The target is a PAS domain-containing protein from Acetobacteraceae, possibly a single domain of the full protein. Its sequence: MTWLPYQRPSSLRALLRTPVLRNLHEAWSGFGSAWHLPTVDQMDAGAPDWDELSLAEVVRHQGSPAFRLVRVGAALSQRAGRPLLEEWIGAAPPHPAEDPLGGAAYAYGRCLATAKPSHEYGHFDFGDGPPLLFERLLLPLGQGLTPTHILCGAVFSGAP

The starting design is a 64-residue minibinder: MSEKKKKRIEYALNAKGLLNFPFAEPYTKMYRKKYESYSEEKVKYLYKELRKMIGEGSEEDEEQ

Co-folded model of the target and the binder:
């Protein structure tokens, strides 16, 4: 009974509402096995559309993990109104323990710790406007069963 | 806080995957407190938009 209280690994396909995220999960599942996570190169070749994807590198500072965006799809940068590339999910090392808006640092940390997909319906709260809602899928990539990167697919909805 | 607001917050916590997950309890408490600090109107908006995103929007108001 992990971060999937209303869905199990075998039912993640049914939980994923967006065809884009279903397809992304299917590609990930096709490259992975019980012995190996998909690699970054495999997902780069296999993922159909990187415009809405982002890739974070797992960086360890004194044993504590941090996540730096090393690839950001053009549509994501455009939606954010800034490049996002090289930004940190949560905080840069040495970072304080914190709760990032939208729970991103928690979700990335959970994906790293479990080496399993992480799914969330969440929102960003900008304070002076309606929240931006999202469906987000995080997929661990790496060598063997040790994640080195986290691939993020997200679909956004709500007020403009 | 109204019962509608409580139910809507529980829905939002479940959508984030924070319910019935003891490992996440510190984050569950934090997000619950954050959502409780939202106005009734903001929680209602969040709830309705989450339902729409999840594909439950056409059945929206579970209580009439």
């Amino acid at each position: 009974m992990t971060w999937l209280p209303y869905q199990r690994p075998s039912s993640l396909r049914a939980l994923l509402r967006t065809p884009v995220l279903r397809n992304l999960h299917e590609a990930w599942s096709g490259f992975g096995s019980a012995w190996h996570l998909p690699t970054v190169d495999q997902m780069d070749a296999g993922a159909p559309d990187w415009d809405e994807l982002s890739l974070a590198e797992v960086v360890r500072h004194q044993g504590s993990p941090a996540f730096r965006l090393v690839r950001v799809g053009a549509a994501l940068s455009q939606r954010a109104g800034r490049p996002l590339l090289e930004e940190w999910i949560g905080a840069a090392p040495p970072h304080p323990a914190e709760d990032p808006l939208g729970g991103a640092a928690y979700a990335y940390g959970r994906c790293l710790a479990t080496a399993k997909p992480s799914h969330e319906y969440g929102h960003f709260d900008f304070g002076d406007g309606p929240p931006l809602l999202f469906e987000r899928l995080l997929l661990p990539l790496g060598q063997g069963l040790t994640p080195t990167h986290i691939l993020c697919g997200a679909v956004f909805s709500g007020a403009p | 806080m109204s019962e509608k607001k409580k139910k809507r917050i529980e829905y939002a916590l479940n959508a984030k995957g924070l319910l019935n997950f003891p490992f996440a309890e510190p984050y569950t408490k934090m997000y619950r407190k954050k959502y409780e600090s939202y106005s009734e109107e903001k929680v209602k908006y969040l709830y309705k938009e989450l339902r729409k995103m999840i594909g439950e929007g056409s059945e929206e108001d579970e209580e009439q």

The target's site centers on strands carrying E120, Y121, H123 and L133, bordered by a helix with Y106 and R110 and by loops including Y6, R8, D99 and D125. All structures and outcomes here are predictions from modeled interfaces, not measurements. Mutated positions always belong to the binder, and the residues they contact to the target.

The first mutant has A to L at position 15 and K to M at position 16, in helix 1. A15 shares a backbone hydrogen bond with Y121, and K16 forms a salt bridge with E120. This variant is predicted to bind less avidly than the running best, here the starting design. The binder shifts, bringing L15 against L4 and M16 against G122. Losing either original interaction could explain the decline.

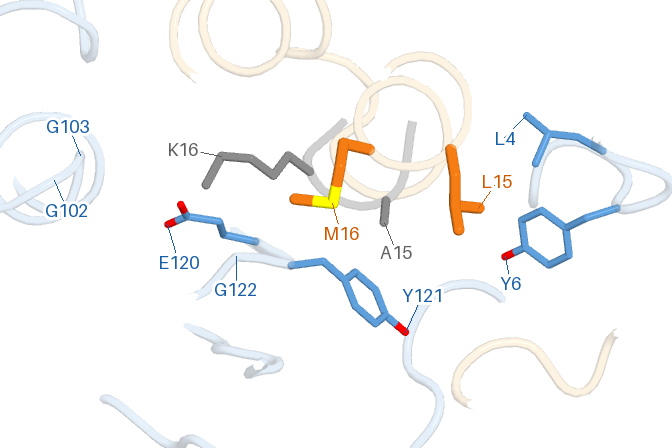
A to L at position 15 and K to M at position 16 near target E120 and Y121, with old side chains gray, new ones orange and target residues blue. Only one of the repeated predictions is pictured each time, with dashes for its possible hydrogen bonds; some don't hold up in repeat predictions, and the text doesn't count them.

A to S at position 15 changes only the alanine resting on Y121. Calculations indicate that it disfavors complex formation. S15 contacts Y6, R8 and Y121 but loses the backbone pairing with Y121, which may matter more.

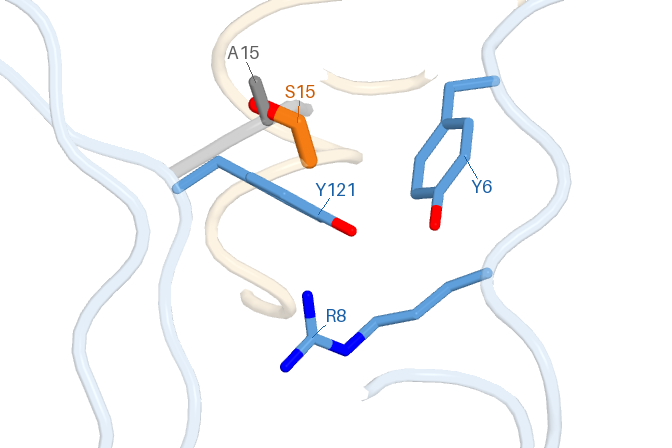
A to S at position 15, with target Y6, R8 and Y121.

Next come K to E at position 7 and Y to R at position 31. K7 has no steady partner, while Y31, in helix 2, hydrogen-bonds to the G103 backbone. Predicted binding is up, and this becomes the running best. E7 only grazes W3, whereas R31 forms a salt bridge with D99, a plausible but unisolated source of the gain.

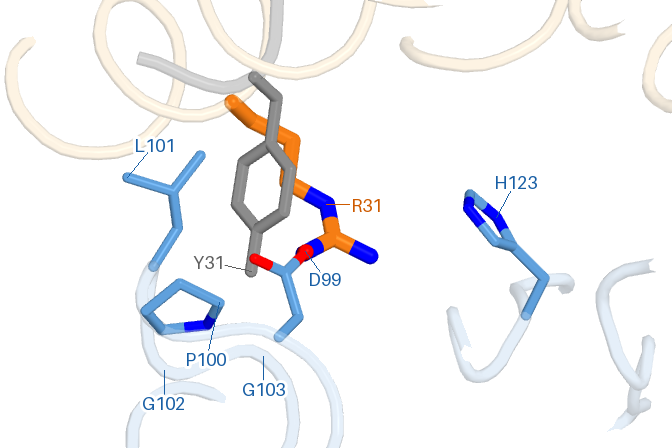
Y to R at position 31, with target D99 and G103.

K to P at position 16 and R to Y at position 31 replace the partners of E120 and D99. The binder is now expected to bind far less readily. P16 takes over the Y121 backbone pairing from binder A15, and Y31 meets P100. Both salt bridges vanish, and proline may also strain the helix.

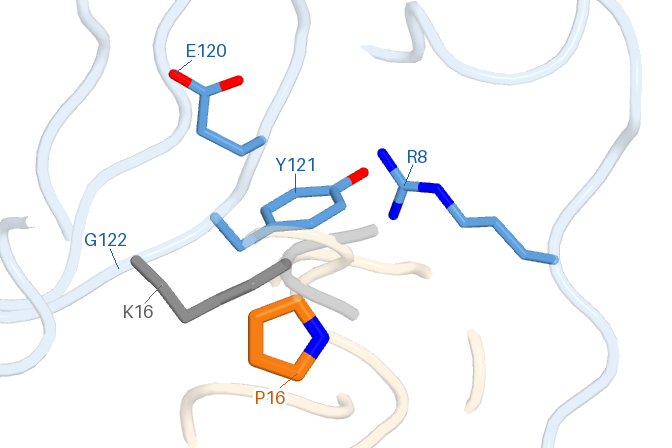
K to P at position 16, with target R8, E120 and Y121.

N to D at position 14 alters a helix 1 residue hydrogen-bonded to the Y6 backbone. The variant is predicted to bind more avidly and becomes the running best. D14 rests against L12 and several nearby contacts disappear, so the contacts do not explain the gain.

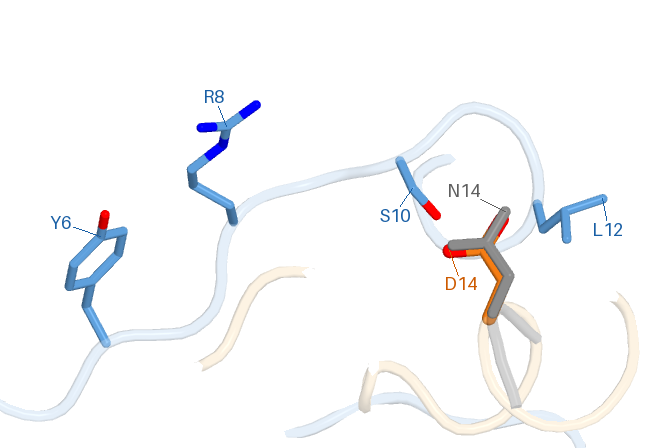
N to D at position 14, with target Y6, R8 and L12.

Another mutant combines F to L at position 21, Y to W at position 35 and I to L at position 54. F21 lies against R110, Y35 against H123, and I54 against L12 and Y121. Calculations indicate that the combination strongly disfavors complex formation. No reliable binding mode emerges, and no single mutation can be blamed.

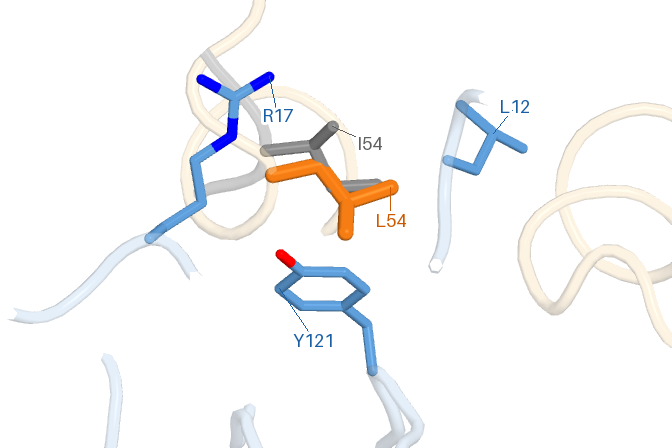
I to L at position 54, overlaid on the earlier pose, with target L12, R17 and Y121.

K to A at position 16 shortens a lysine that pairs with E120 but also sits near the like-charged R136. Predicted binding is sharply down. A16 only brushes E120 and Y121, and the binder repositions. Since this mutation stands alone, it suggests that the salt bridge outweighs any repulsion.

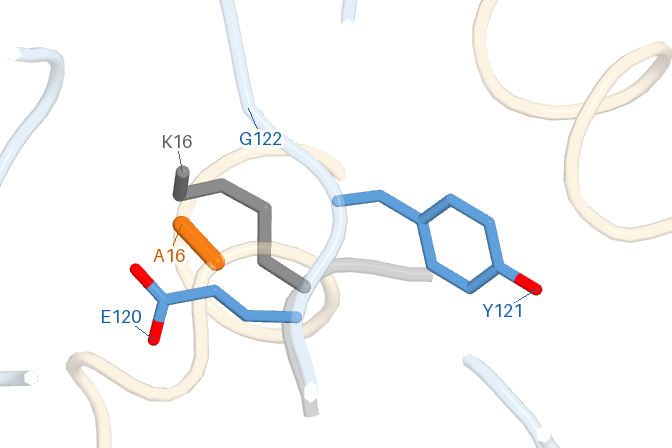
K to A at position 16, with target E120, Y121 and G122.

I to T at position 54 changes a helix 3 residue touching L12, Y121 and, through its backbone, R17. The binder is expected to bind about as before, and the running best keeps I54. T54 contacts Y6 and Y121, so a smaller branched side chain apparently suffices.

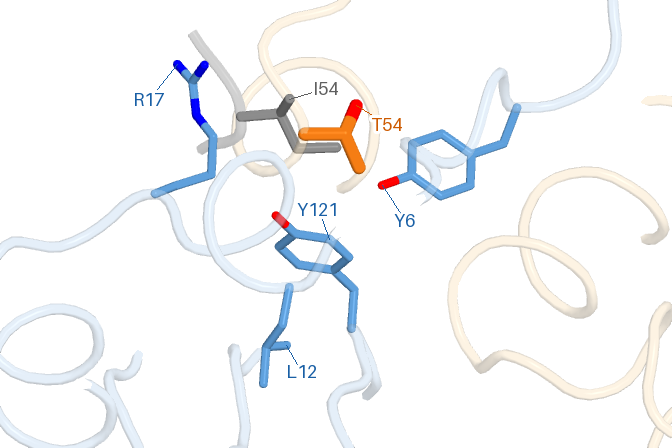
I to T at position 54, with target Y6, L12, R17 and Y121.

D to V at position 14 comes with E to R at position 49 and E to D at position 56. D14 touches L12, E49 leans on L133, and E56 skims S11 and L12. This variant is predicted to bind far less avidly. Modeling finds no dependable complex, leaving the cause unresolved.

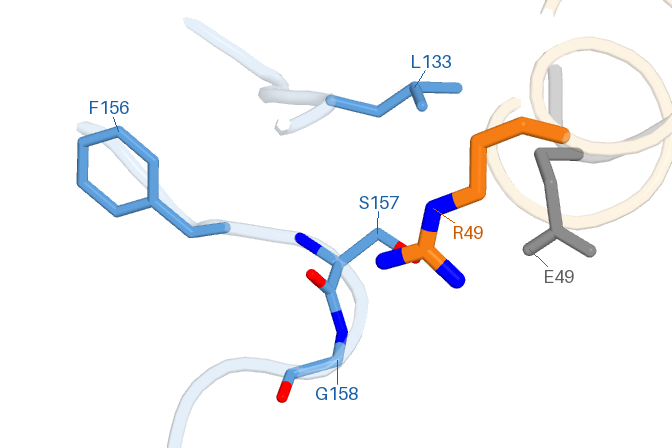
E to R at position 49, overlaid on the earlier pose, with target L133 and S157.

P to M at position 22 replaces a proline with no steady target contact. Calculations indicate that it strongly disfavors complex formation. The binder has no convincing placement, perhaps because proline shapes the start of helix 2.

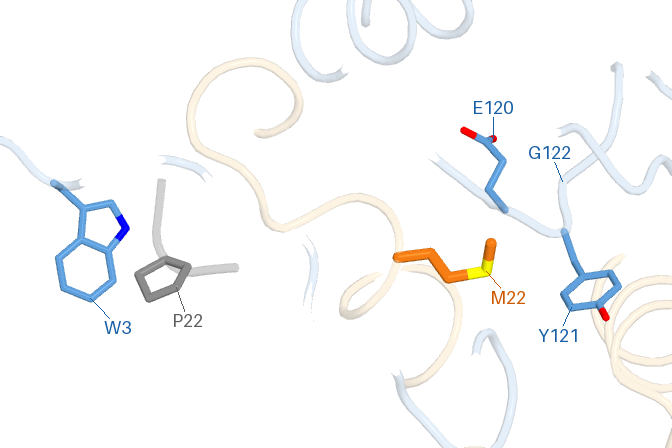
P to M at position 22, overlaid on the earlier pose, with target W3, E120 and Y121.

K to A at position 16 returns with F to D at position 21, changing the E120 partner and the loop residue beside R110. Predicted binding is far down. In a shifted complex, D21 hydrogen-bonds to Y106 and pairs with R110, which apparently cannot offset losing the lysine.

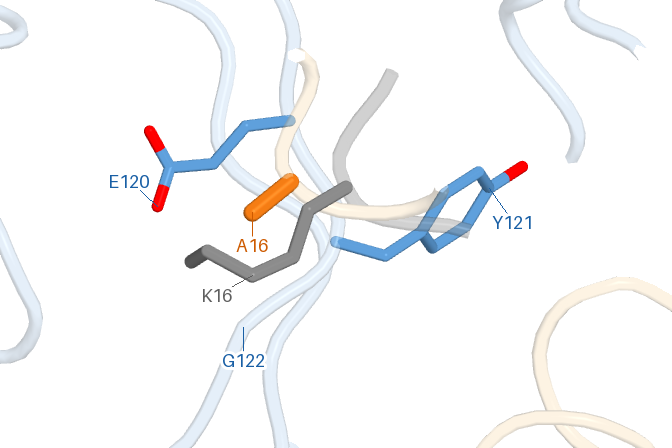
K to A at position 16, with target E120, Y121 and G122.

K to A at position 16 is also paired with E to Q at position 56. K16 bridges to E120, while E56 lightly touches S11 and L12. The binder is expected to bind much less readily. Q56 reaches the Y6 backbone, but the binder moves and the missing E120 bridge again probably dominates.

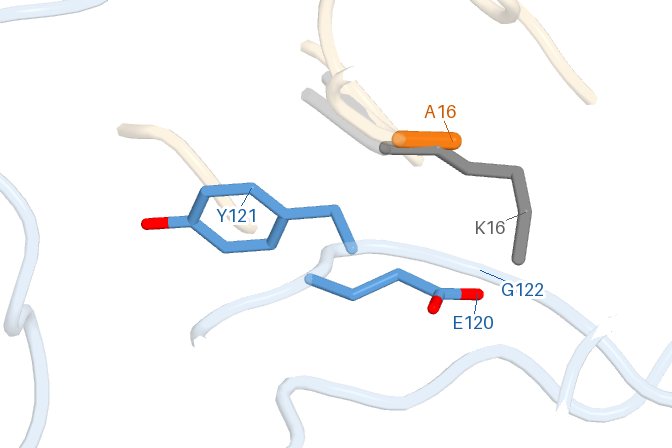
K to A at position 16, with target E120, Y121 and G122.

The next mutant has F to D at position 21, F to E at position 23 and E to L at position 62. F21 rests on R110, F23 grazes Y106, and E62 has no steady partner. The mutant is predicted to bind more avidly and becomes the running best. As the binder resettles, D21 forms a salt bridge with R110, E23 brushes Y106 and R110, and L62 stays unengaged. Acidic groups plausibly suit the arginine, though the individual contributions are unknown.

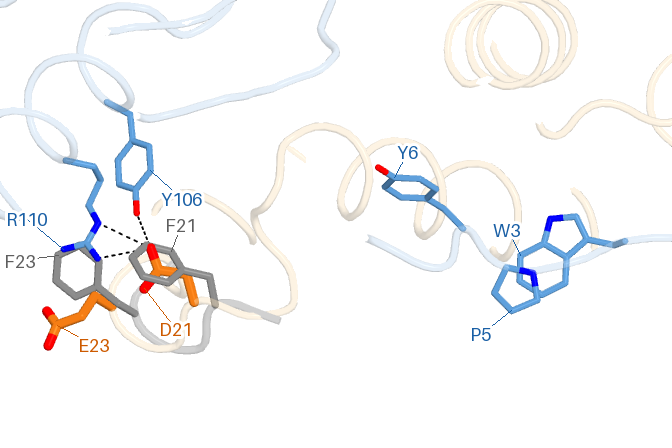
F to D at position 21 and F to E at position 23, with target Y106 and R110.

G to K at position 17 adds a side chain to a loop residue just touching R8. Calculations indicate that it strongly disfavors complex formation. No trustworthy arrangement emerges. The turn may need glycine's flexibility, or lysine may repel R8.

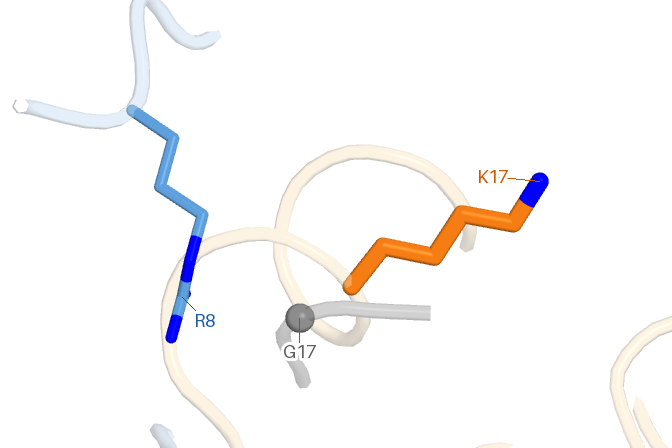
G to K at position 17, overlaid on the earlier pose, with target R8.

D to Y at position 14 joins Y to W at position 27 and D to L at position 61. D14 now contacts Y6 and R8, Y27 lies against Y106, and D61 has no steady partner. Predicted binding is steeply down. Y14 only skims R8 and P9, W27 spreads across P94, A105 and Y106, and L61 remains free. Either larger ring may be displacing the binder.

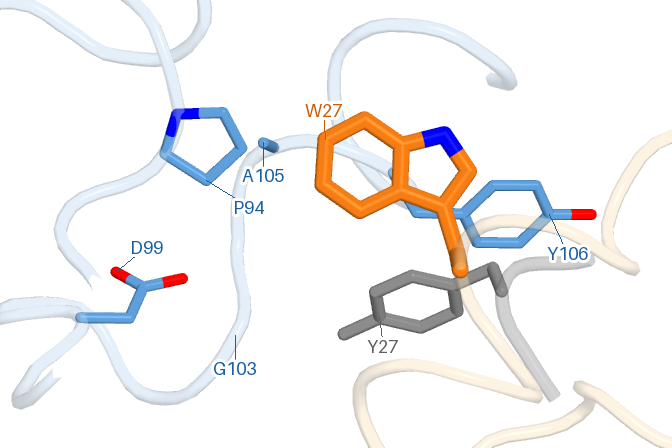
Y to W at position 27, with target P94, A105 and Y106.

Then come D to N at position 14, K to H at position 16 and E to F at position 23. D14 meets Y6 and R8, K16 holds G102 and E120, and E23 brushes Y106 and R110. The binder is expected to bind far less readily. N14 keeps Y6, F23 grazes Y106, and H16 bonds to the Y121 backbone as binder A15 lets go. Histidine, shorter and mostly neutral, makes no E120 bridge, consistent with the other position 16 mutants.

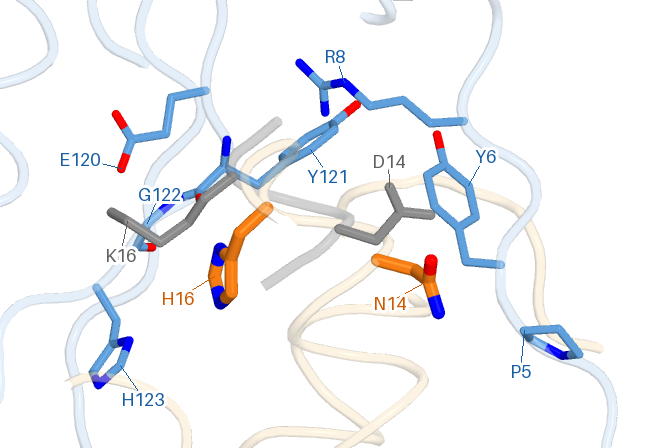
K to H at position 16 and D to N at position 14, with target Y6, E120 and Y121.

K to E at position 34 accompanies E to L at position 60 and D to Y at position 61. K34, in helix 2, pairs with D125, while the helix 4 residues lack steady contacts. The variant is predicted to bind less avidly. E34 touches L101 but lies near D99 and D125, and L60 and Y61 stay unengaged, so charge repulsion is the probable cause.

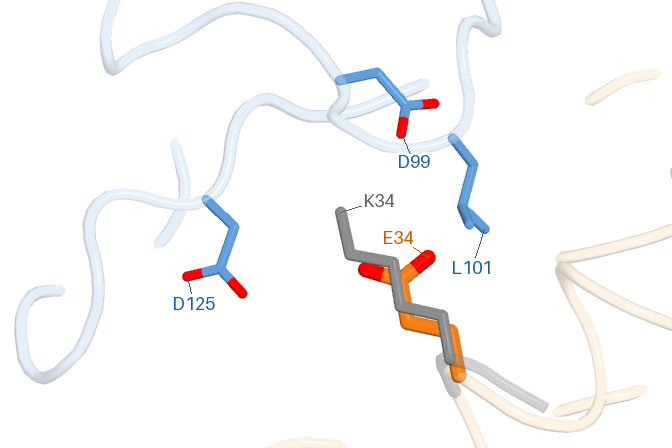
K to E at position 34, with target D99, L101 and D125.

Y to V at position 11, R to Q at position 31 and I to E at position 54 form another mutant. Y11 covers P5 and Y6, R31 pairs with D99, and I54 touches Y6, R17 and Y121. Calculations indicate that the set disfavors complex formation. V11 and Q31 lose their partners, E54 retains R17 and Y121, and the shifted binder loses its K34 bridge to D125. Any of these losses could contribute.

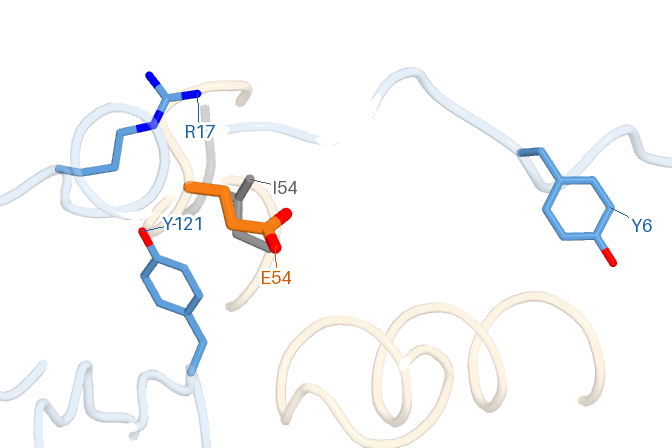
I to E at position 54, with target Y6, R17 and Y121.

The overall best carries E7, D14, D21, E23, R31 and L62. It has a confidently modeled interface and is predicted to bind far better than the start: MSEKKKERIEYALDAKGLLNDPEAEPYTKMRRKKYESYSEEKVKYLYKELRKMIGEGSEEDLEQ

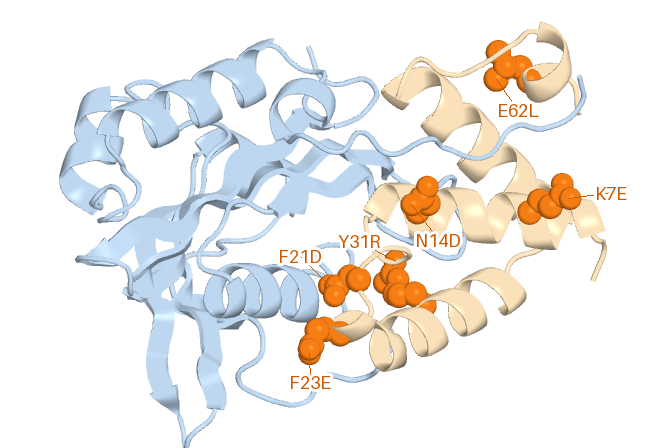
The final complex, with the target pale blue, the binder pale orange and side chains that differ from the start as orange spheres.

The predictions favor a binder that complements this target's charges. Binder K16 opposite target E120 has the clearest support. Evidence from combined mutations also favors basic residues at binder positions 31 and 34, facing target D99 and D125, and an acidic residue at 21, facing target R110. Alanine at binder position 15 preserves backbone pairing with target Y121, and aspartate is preferred to asparagine at 14.

Binder Y11 and Y27 cover target Y6 and Y106, while binder L46, L50 and M53, never mutated here, provide a hydrophobic face over target Y121, H123 and L133. Binder position 54 accepts isoleucine or threonine. The predictions argue against replacing the binder's K16, G17 or P22 and, more tentatively, against placing an acid near target D125 or larger rings at binder positions 14 and 27.